# Engineering a nanobody interface on a virulence factor domain-containing protein

## The target surface and the starting design

The surface covered by the binder was built mainly from helices. They presented acidic residues (Glu30, Asp37), lysines (Lys34, Lys38), polar Gln33 and Ser48, and a greasy group of Met41, Tyr51 and Met52. Ala46 lay in a loop beside them. Strands completed the site with Val6, Ala13, Gln14, Glu27, Trp55 and Arg57. The target was a virulence factor domain-containing protein from Pseudomonadota, and the sequence used may be only one of its domains.

Target sequence: MEKVIVCWRDVPAQVIIKHRRKRATVELSERFQKAIDKAAMRAGKADSDAYMEDWCRRSSPHAGVGSLEDIAKNVADSIESDYSDDVLSKMVADVGYRVR

The binder was a nanobody, a single antibody domain that usually meets its target through three loops, CDR1 to CDR3. Residues were numbered sequentially along each chain.

Starting nanobody: QVQLVESGGGLVQVGGSLRLSCVVSGSLFNISIVGWYRQAPGKRREMVADIYVTGTAIYAGSVKGRFTISRDNAKKTSYLQMNNVKPEDTGVYYCRLLGALSYWGQGTQVTVSS

Structures and binding outcomes alike were computed, and only experiment could confirm them. The starting nanobody had no confidently modelled position on the target, so its contacts could not be read. Each trial was compared with the working design, the best found up to that point.

## CDR2 and CDR3 between Asp37 and Trp55

Trial 1 combined Y52F in CDR2 with G99R in CDR3. The pair scored above the start and became the working design. Phe52 now packed against Asp37, Met41 and Ala46. The Arg99 side chain formed a salt bridge with Glu27, hydrogen bonds to Gln33 and the backbone of Ala13, and a packing contact with Trp55, while its own backbone hydrogen-bonded to Trp55. A positive charge facing Glu27 probably helped, but the two substitutions were not separated.

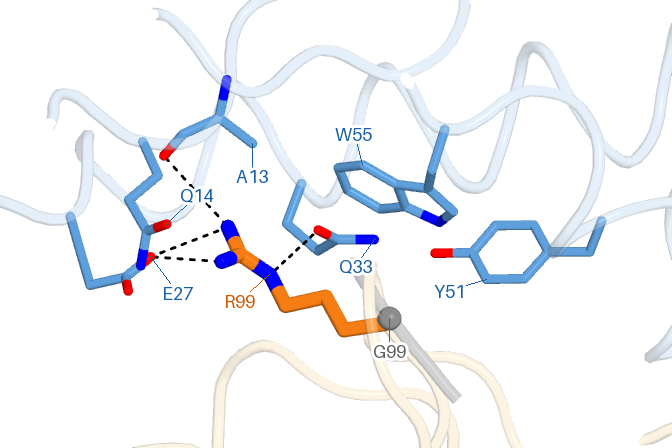
Close-up of G99R near Ala13, Glu27, Gln33 and Trp55, with the old side chain in gray, the new one in orange and the target's residues in blue. The close-ups each come from a single predicted structure, whose polar contacts are dashed; the text follows the consensus of the predictions, so the two can differ.

Trial 2 introduced R99K and A100V, neighbors in CDR3. Predicted binding was weaker, and the working design stood. Arg99 had held the network just described, and Ala100 had packed on Trp55; neither replacement was placed with confidence. Lysine keeps the positive charge but is smaller at its tip than arginine, which may have made it a poorer partner for so many groups. The share due to A100V remained unknown.

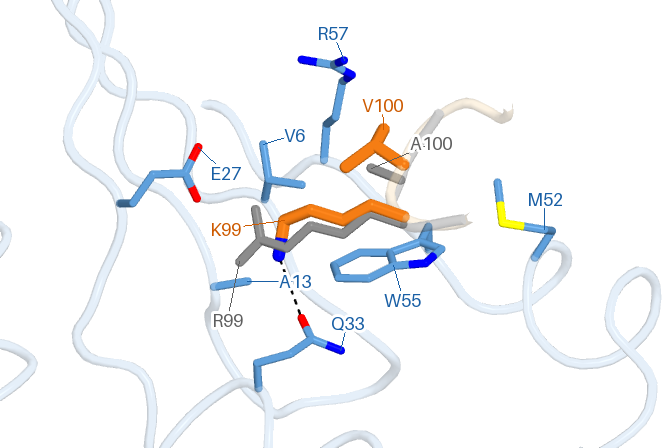
Close-up of R99K and A100V, with Ala13, Glu27, Gln33 and Trp55 among the target residues drawn.

Trial 3 made a single substitution in CDR1, I31T. The variant was much less likely to bind, by the model, and was not carried forward. Ile31 had packed on Glu27 and Gln33, whereas Thr31 had no reliable position. Threonine is smaller and more polar, so a loss of greasy contact was the likely cause.

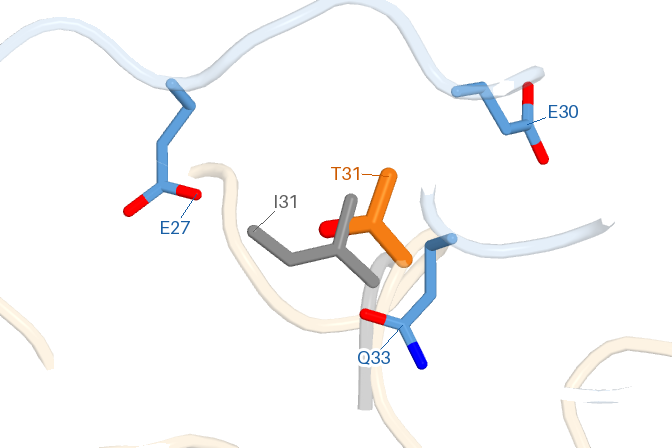
Close-up of I31T beside Glu27, Glu30 and Gln33 of the target.

Trial 4 joined F52R to R99G. The score was essentially level with that of the working design, which was kept. Arg52 still packed on Ala46 and gained a side-chain hydrogen bond to its backbone, but contact with Asp37 and Met41 was lost. Gly99 kept only the backbone hydrogen bond to Trp55, and the binder's Asp50 lost its hydrogen bond to Ser48. So many losses would suggest a poorer score; the contacts did not explain the level result.

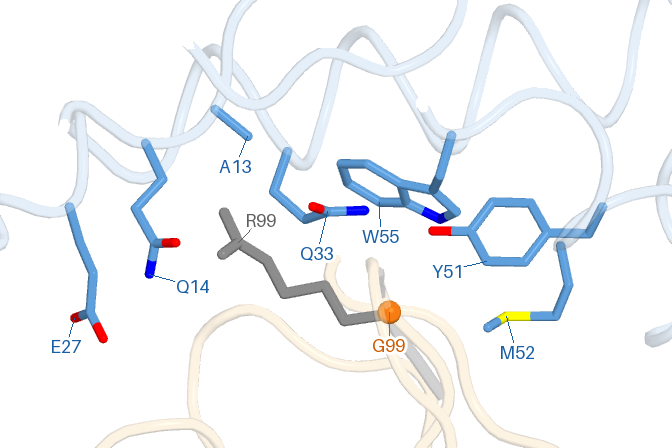
Close-up of R99G, with Ala13, Glu27, Gln33 and Trp55 among the target residues drawn.

## The patch formed by Ser48, Tyr51 and Met52

Trial 5 tested L98I in CDR3. Predicted binding was far stronger, and Ile98 entered the working design. Leu98 had packed on Ser48 alone; Ile98 also reached Tyr51 and Met52. Elsewhere in the binder, Arg96 gained a hydrogen bond to Ser48 and Ser102 packed on Met52. In exchange, Asp50 lost its bond to Ser48, Thr54 its packing on Lys34, and Arg99 its bond to the Ala13 backbone. Leucine and isoleucine match in size and greasiness, so the gain probably came from side-chain shape.

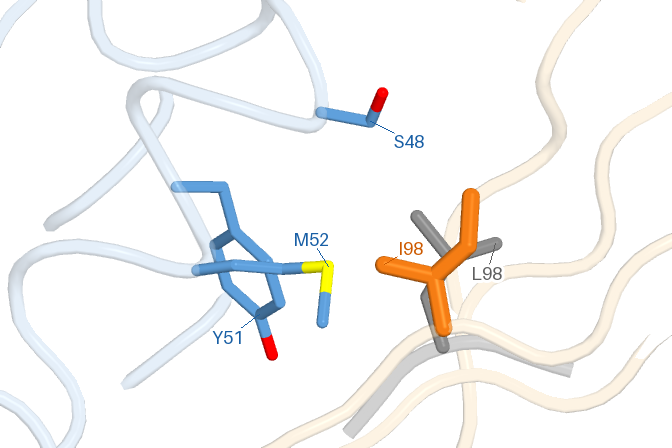
Close-up of L98I against Ser48, Tyr51 and Met52.

Trial 6 placed an acid in CDR1 through I33D. The substitution was computed to be strongly unfavorable, and Ile33 was retained. Ile33 had packed on Tyr51, but Asp33 could not be placed confidently. A charged group was presumably a poor substitute for a greasy one against an aromatic ring.

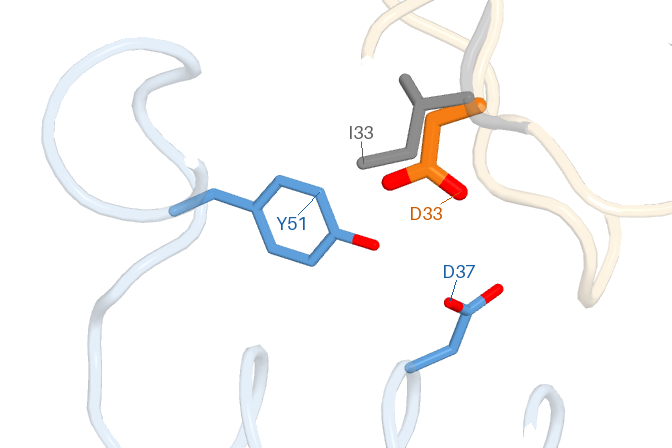
Close-up of I33D near Asp37 and Tyr51, with the variant laid onto the earlier design's pose.

## From Met41 and Asp37 across to Arg57

Trial 7 changed three residues together: T56I and A57I in CDR2, and L101D in CDR3. The combination scored above the working design and replaced it. Thr56 had made only slight contact with Met41, while Ile56 packed on it. Leu101 had grazed Met52, while Asp101 formed a salt bridge with Arg57. Position 57 had no steady target contact before or after, and Thr54 now packed on Lys34 and Asp37. The new pairing of opposite charges was a plausible contributor, though the trial could not isolate it.

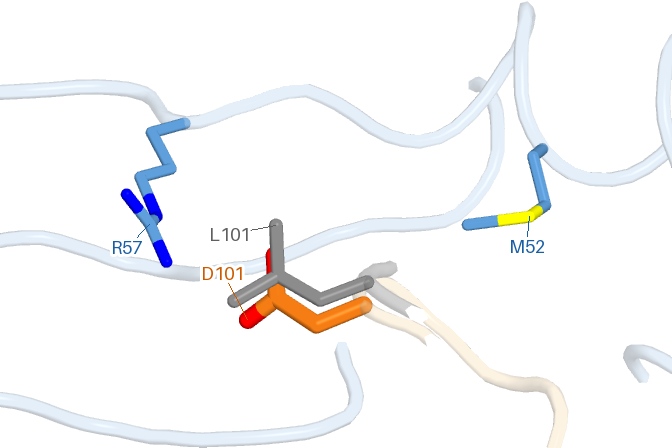
Close-up of L101D near Met52 and Arg57.

Trial 8 paired V53T with I56V, both in CDR2. The model rated the result more likely to bind, and both substitutions were carried forward. Val53 had packed on Gln33 and made a backbone hydrogen bond to Asp37. Thr53 kept both contacts, packed on Asp37 as well, and added a side-chain hydrogen bond to it. Val56 still packed on Met41, but Thr54 lost its contacts with Lys34 and Asp37. Threonine's hydroxyl probably suited the acidic Asp37 better than valine's purely greasy side chain, although I56V may have contributed.

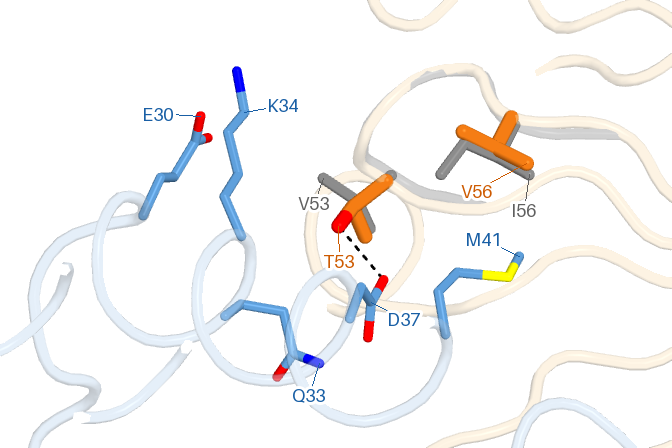
Close-up of V53T and I56V, with Gln33, Asp37 and Met41 among the target residues drawn.

Trial 9 brought in I98L and D101R. Predicted binding was weaker, leaving the working design in place. Leu98 packed on the same three residues as Ile98, but Arg101 lost the salt bridge with Arg57 and only grazed Met52. Tyr37's hydrogen bond to Ser48 and Ser102's packing on Met52 also disappeared. Arginine facing arginine sets like charges together, a likely part of the loss.

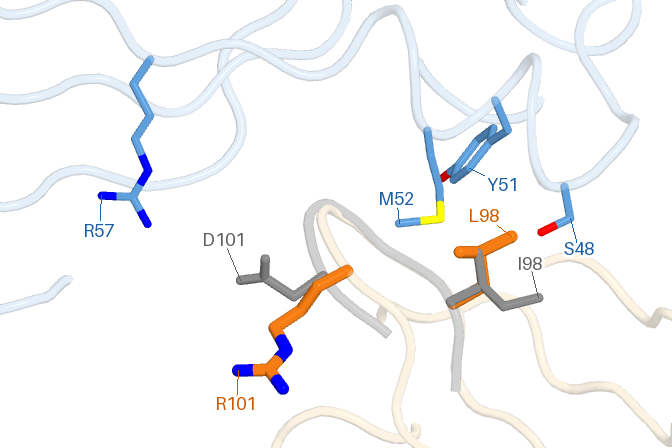
Close-up of I98L and D101R near Ser48, Tyr51, Met52 and Arg57.

## CDR1 at Tyr51 and CDR3 at Glu27

Trial 10 made the conservative change I33L. It scored below the working design and was set aside. Leu33 still packed on Tyr51, and Phe52 gained contact with that ring, but Arg96 lost its hydrogen bond to Ser48. That lost polar contact may have mattered; the contacts at position 33 itself did not account for the drop.

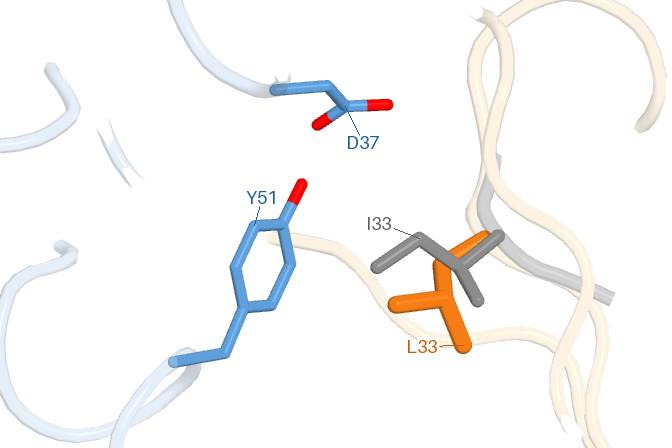
Close-up of I33L near Asp37 and Tyr51.

Trial 11 spanned all three loops with I31K, F52I and R99K. The model put it far below the working design, which did not change. Ile31 had packed on Glu27 and Gln33, Phe52 on Asp37, Met41 and Ala46, and Arg99 had bridged Glu27 while also contacting Gln33 and Trp55. None of the three replacements had a confident position, so the damage could not be assigned to any one of them.

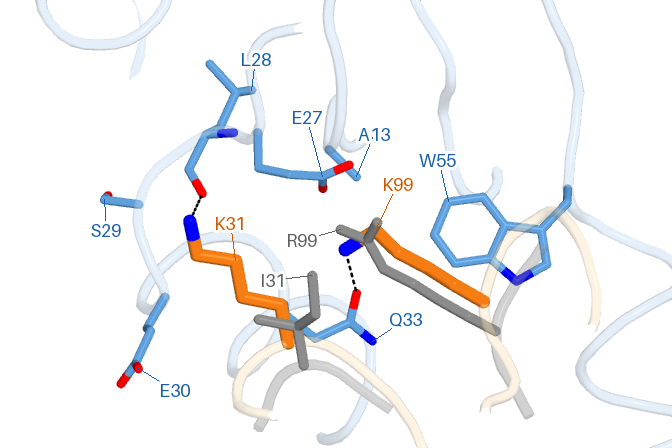
Close-up of R99K and I31K, with Glu27, Glu30, Gln33 and Trp55 among the target residues drawn.

Trial 12 coupled I33Y with D101R. The pair was computed to be unfavorable, and neither substitution was kept. The Tyr33 side chain formed hydrogen bonds to the backbones of Ala46 and Ser48 and packed on Ser48 and Tyr51, more contact than Ile33 had made. Arg101, however, gave up the salt bridge with Arg57 for a slight touch on Met52. The lost charge pairing may have outweighed the gains at position 33.

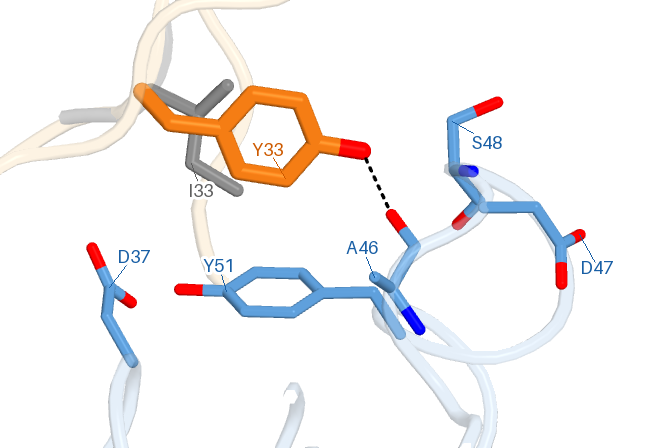
Close-up of I33Y, with Ala46, Ser48 and Tyr51 among the target residues drawn.

Trial 13 examined position 99 alone, through R99L. Predicted binding was much weaker, and Arg99 stayed. Leu99 retained the backbone hydrogen bond to Trp55 but lost the salt bridge with Glu27, the hydrogen bond to Gln33 and the packing on Trp55. Ser102 also lost contact with Met52. Leucine has no charge to offer Glu27, which probably explained much of the fall.

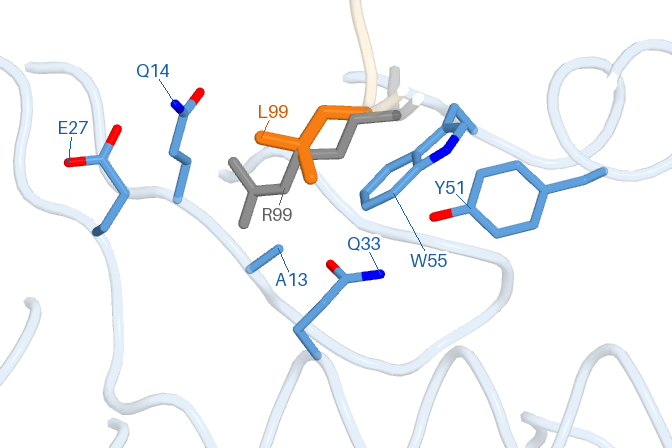
Close-up of R99L, with Glu27, Gln33 and Trp55 among the target residues drawn.

## Trp55, Met52 and the Phe52 pocket

Trial 14 enlarged two CDR3 side chains with A100L and S102I. The variant scored below the working design and was dropped. Leu100 packed on Val6 as well as Trp55, yet Ile102 only grazed Met52, where Ser102 had packed. Asp101 also lost its salt bridge with Arg57. The added bulk may have disturbed its neighbors, at a cost greater than the extra greasy contact repaid.

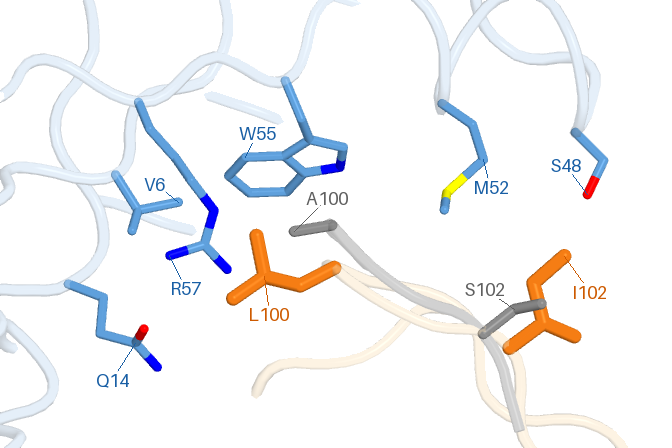
Close-up of A100L and S102I, with Val6, Met52, Trp55 and Arg57 among the target residues drawn.

Trial 15 put F52R together with V56I in CDR2. The model judged the pair less likely to bind, and Phe52 and Val56 remained. Arg52 packed on Met41 and its side chain hydrogen-bonded to the backbone of Ala46, but its packing on Asp37 and Ala46 was gone. Ile56 contacted Met41 much as Val56 had. Loss of the greasy aromatic ring was a reasonable explanation, though not an isolated one.

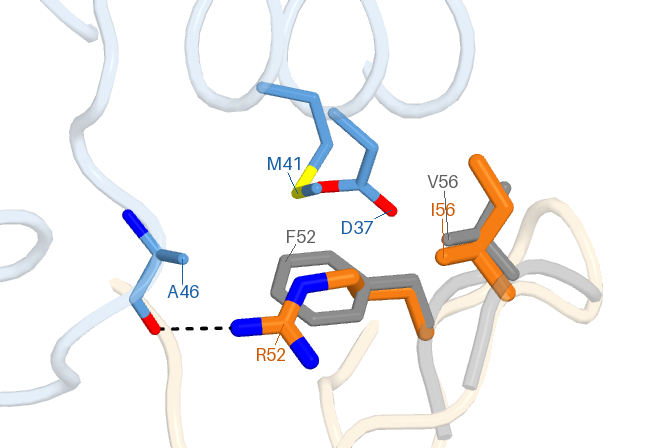
Close-up of F52R and V56I near Asp37, Met41 and Ala46.

## Between Glu30 and Met41

Trial 16 introduced a charge in CDR1 with N30R. Predicted binding was practically unchanged, and Asn30 was kept. Asn30 had made only slight contact with Glu30 of the target, whereas Arg30 formed a salt bridge with it. The contacts did not show why this apparent gain left the score level.

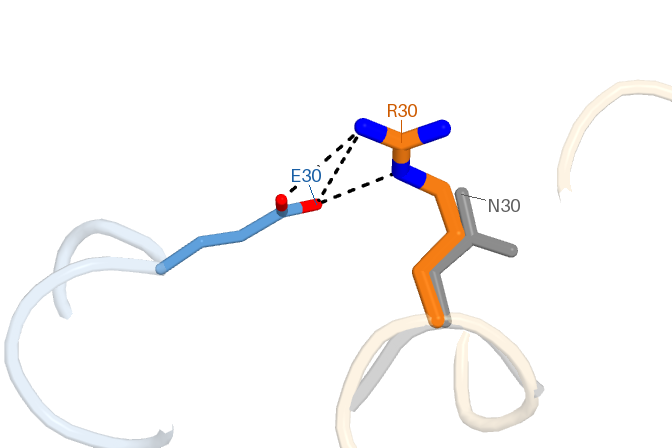
Close-up of N30R beside Glu30 of the target.

Trial 17 combined N30G with R99L. It fell far below the working design and was rejected. Neither Gly30 nor Leu99 was confidently placed, so Arg99's contacts with Glu27, Gln33 and Trp55 could no longer be counted on. R99L alone had already been strongly unfavorable, so the effect of N30G could not be read.

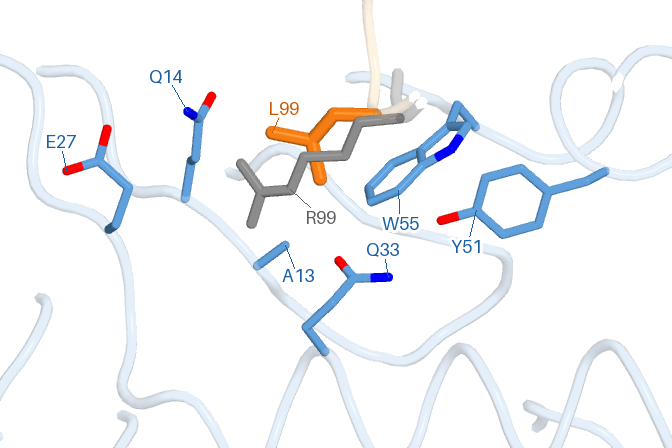
Close-up of R99L, with Glu27, Gln33 and Trp55 among the target residues drawn.

Trial 18 trimmed position 56 with V56A. The score was about equal to that of the working design, which was left as it was. Val56 had packed on Met41, and Ala56 only skimmed it. This small greasy contact probably contributed little by itself.

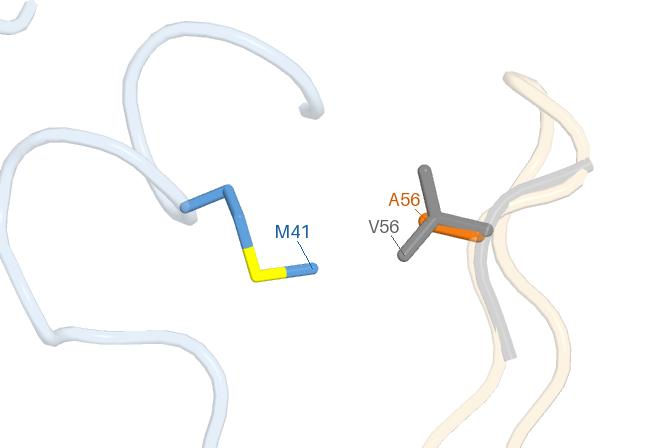
Close-up of V56A beside Met41.

The best design overall was therefore the one reached in trial 8. It carried Y52F, V53T, T56V, A57I, L98I, G99R and L101D, and its predicted binding was far stronger than that of the start, with a confidently modelled interface.

Final nanobody: QVQLVESGGGLVQVGGSLRLSCVVSGSLFNISIVGWYRQAPGKRREMVADIFTTGVIIYAGSVKGRFTISRDNAKKTSYLQMNNVKPEDTGVYYCRLIRADSYWGQGTQVTVSS

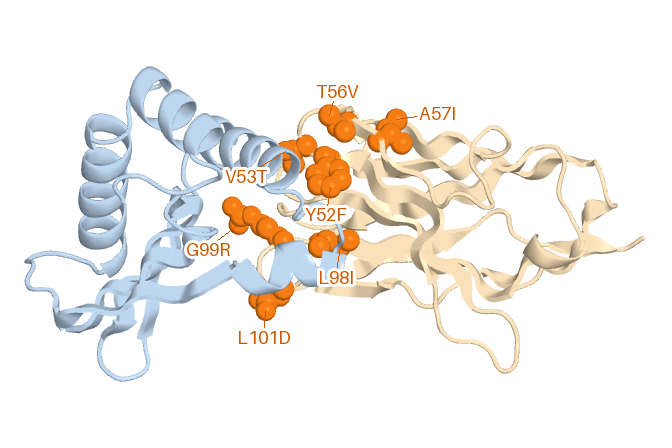
The whole final complex, with the target in pale blue, the binder in pale orange and the side chains that differ from the start as orange spheres.

## What this target wants from a binder

The predictions favored a greasy core flanked by matched charges. Isoleucine was preferred at position 33, against Tyr51: aspartate was far worse and leucine worse, while tyrosine was tested only alongside D101R. Position 31, near Glu27 and Gln33, also favored isoleucine over threonine. At position 98, isoleucine clearly surpassed leucine against Ser48, Tyr51 and Met52.

Arginine at position 99 suited Glu27, Gln33 and Trp55, and leucine there was strongly unfavorable. Lysine appeared only in losing combinations, and glycine, paired with F52R, scored level in an earlier background, so the need for arginine may depend on context. Aspartate at 101 was favored opposite Arg57, and arginine there lost twice, each time with a companion substitution.

In CDR2, threonine at 53 appeared to suit Asp37, and phenylalanine at 52 suited the surface around Met41 and Ala46, although F52R gave one level and one weaker result in different pairings. Position 56 tolerated valine or alanine. The predictions advised against a buried acid at 33, like charges facing Arg57, and extra bulk at 100 and 102 together. They also showed that an added contact, such as the salt bridge to Glu30, need not improve the predicted binding.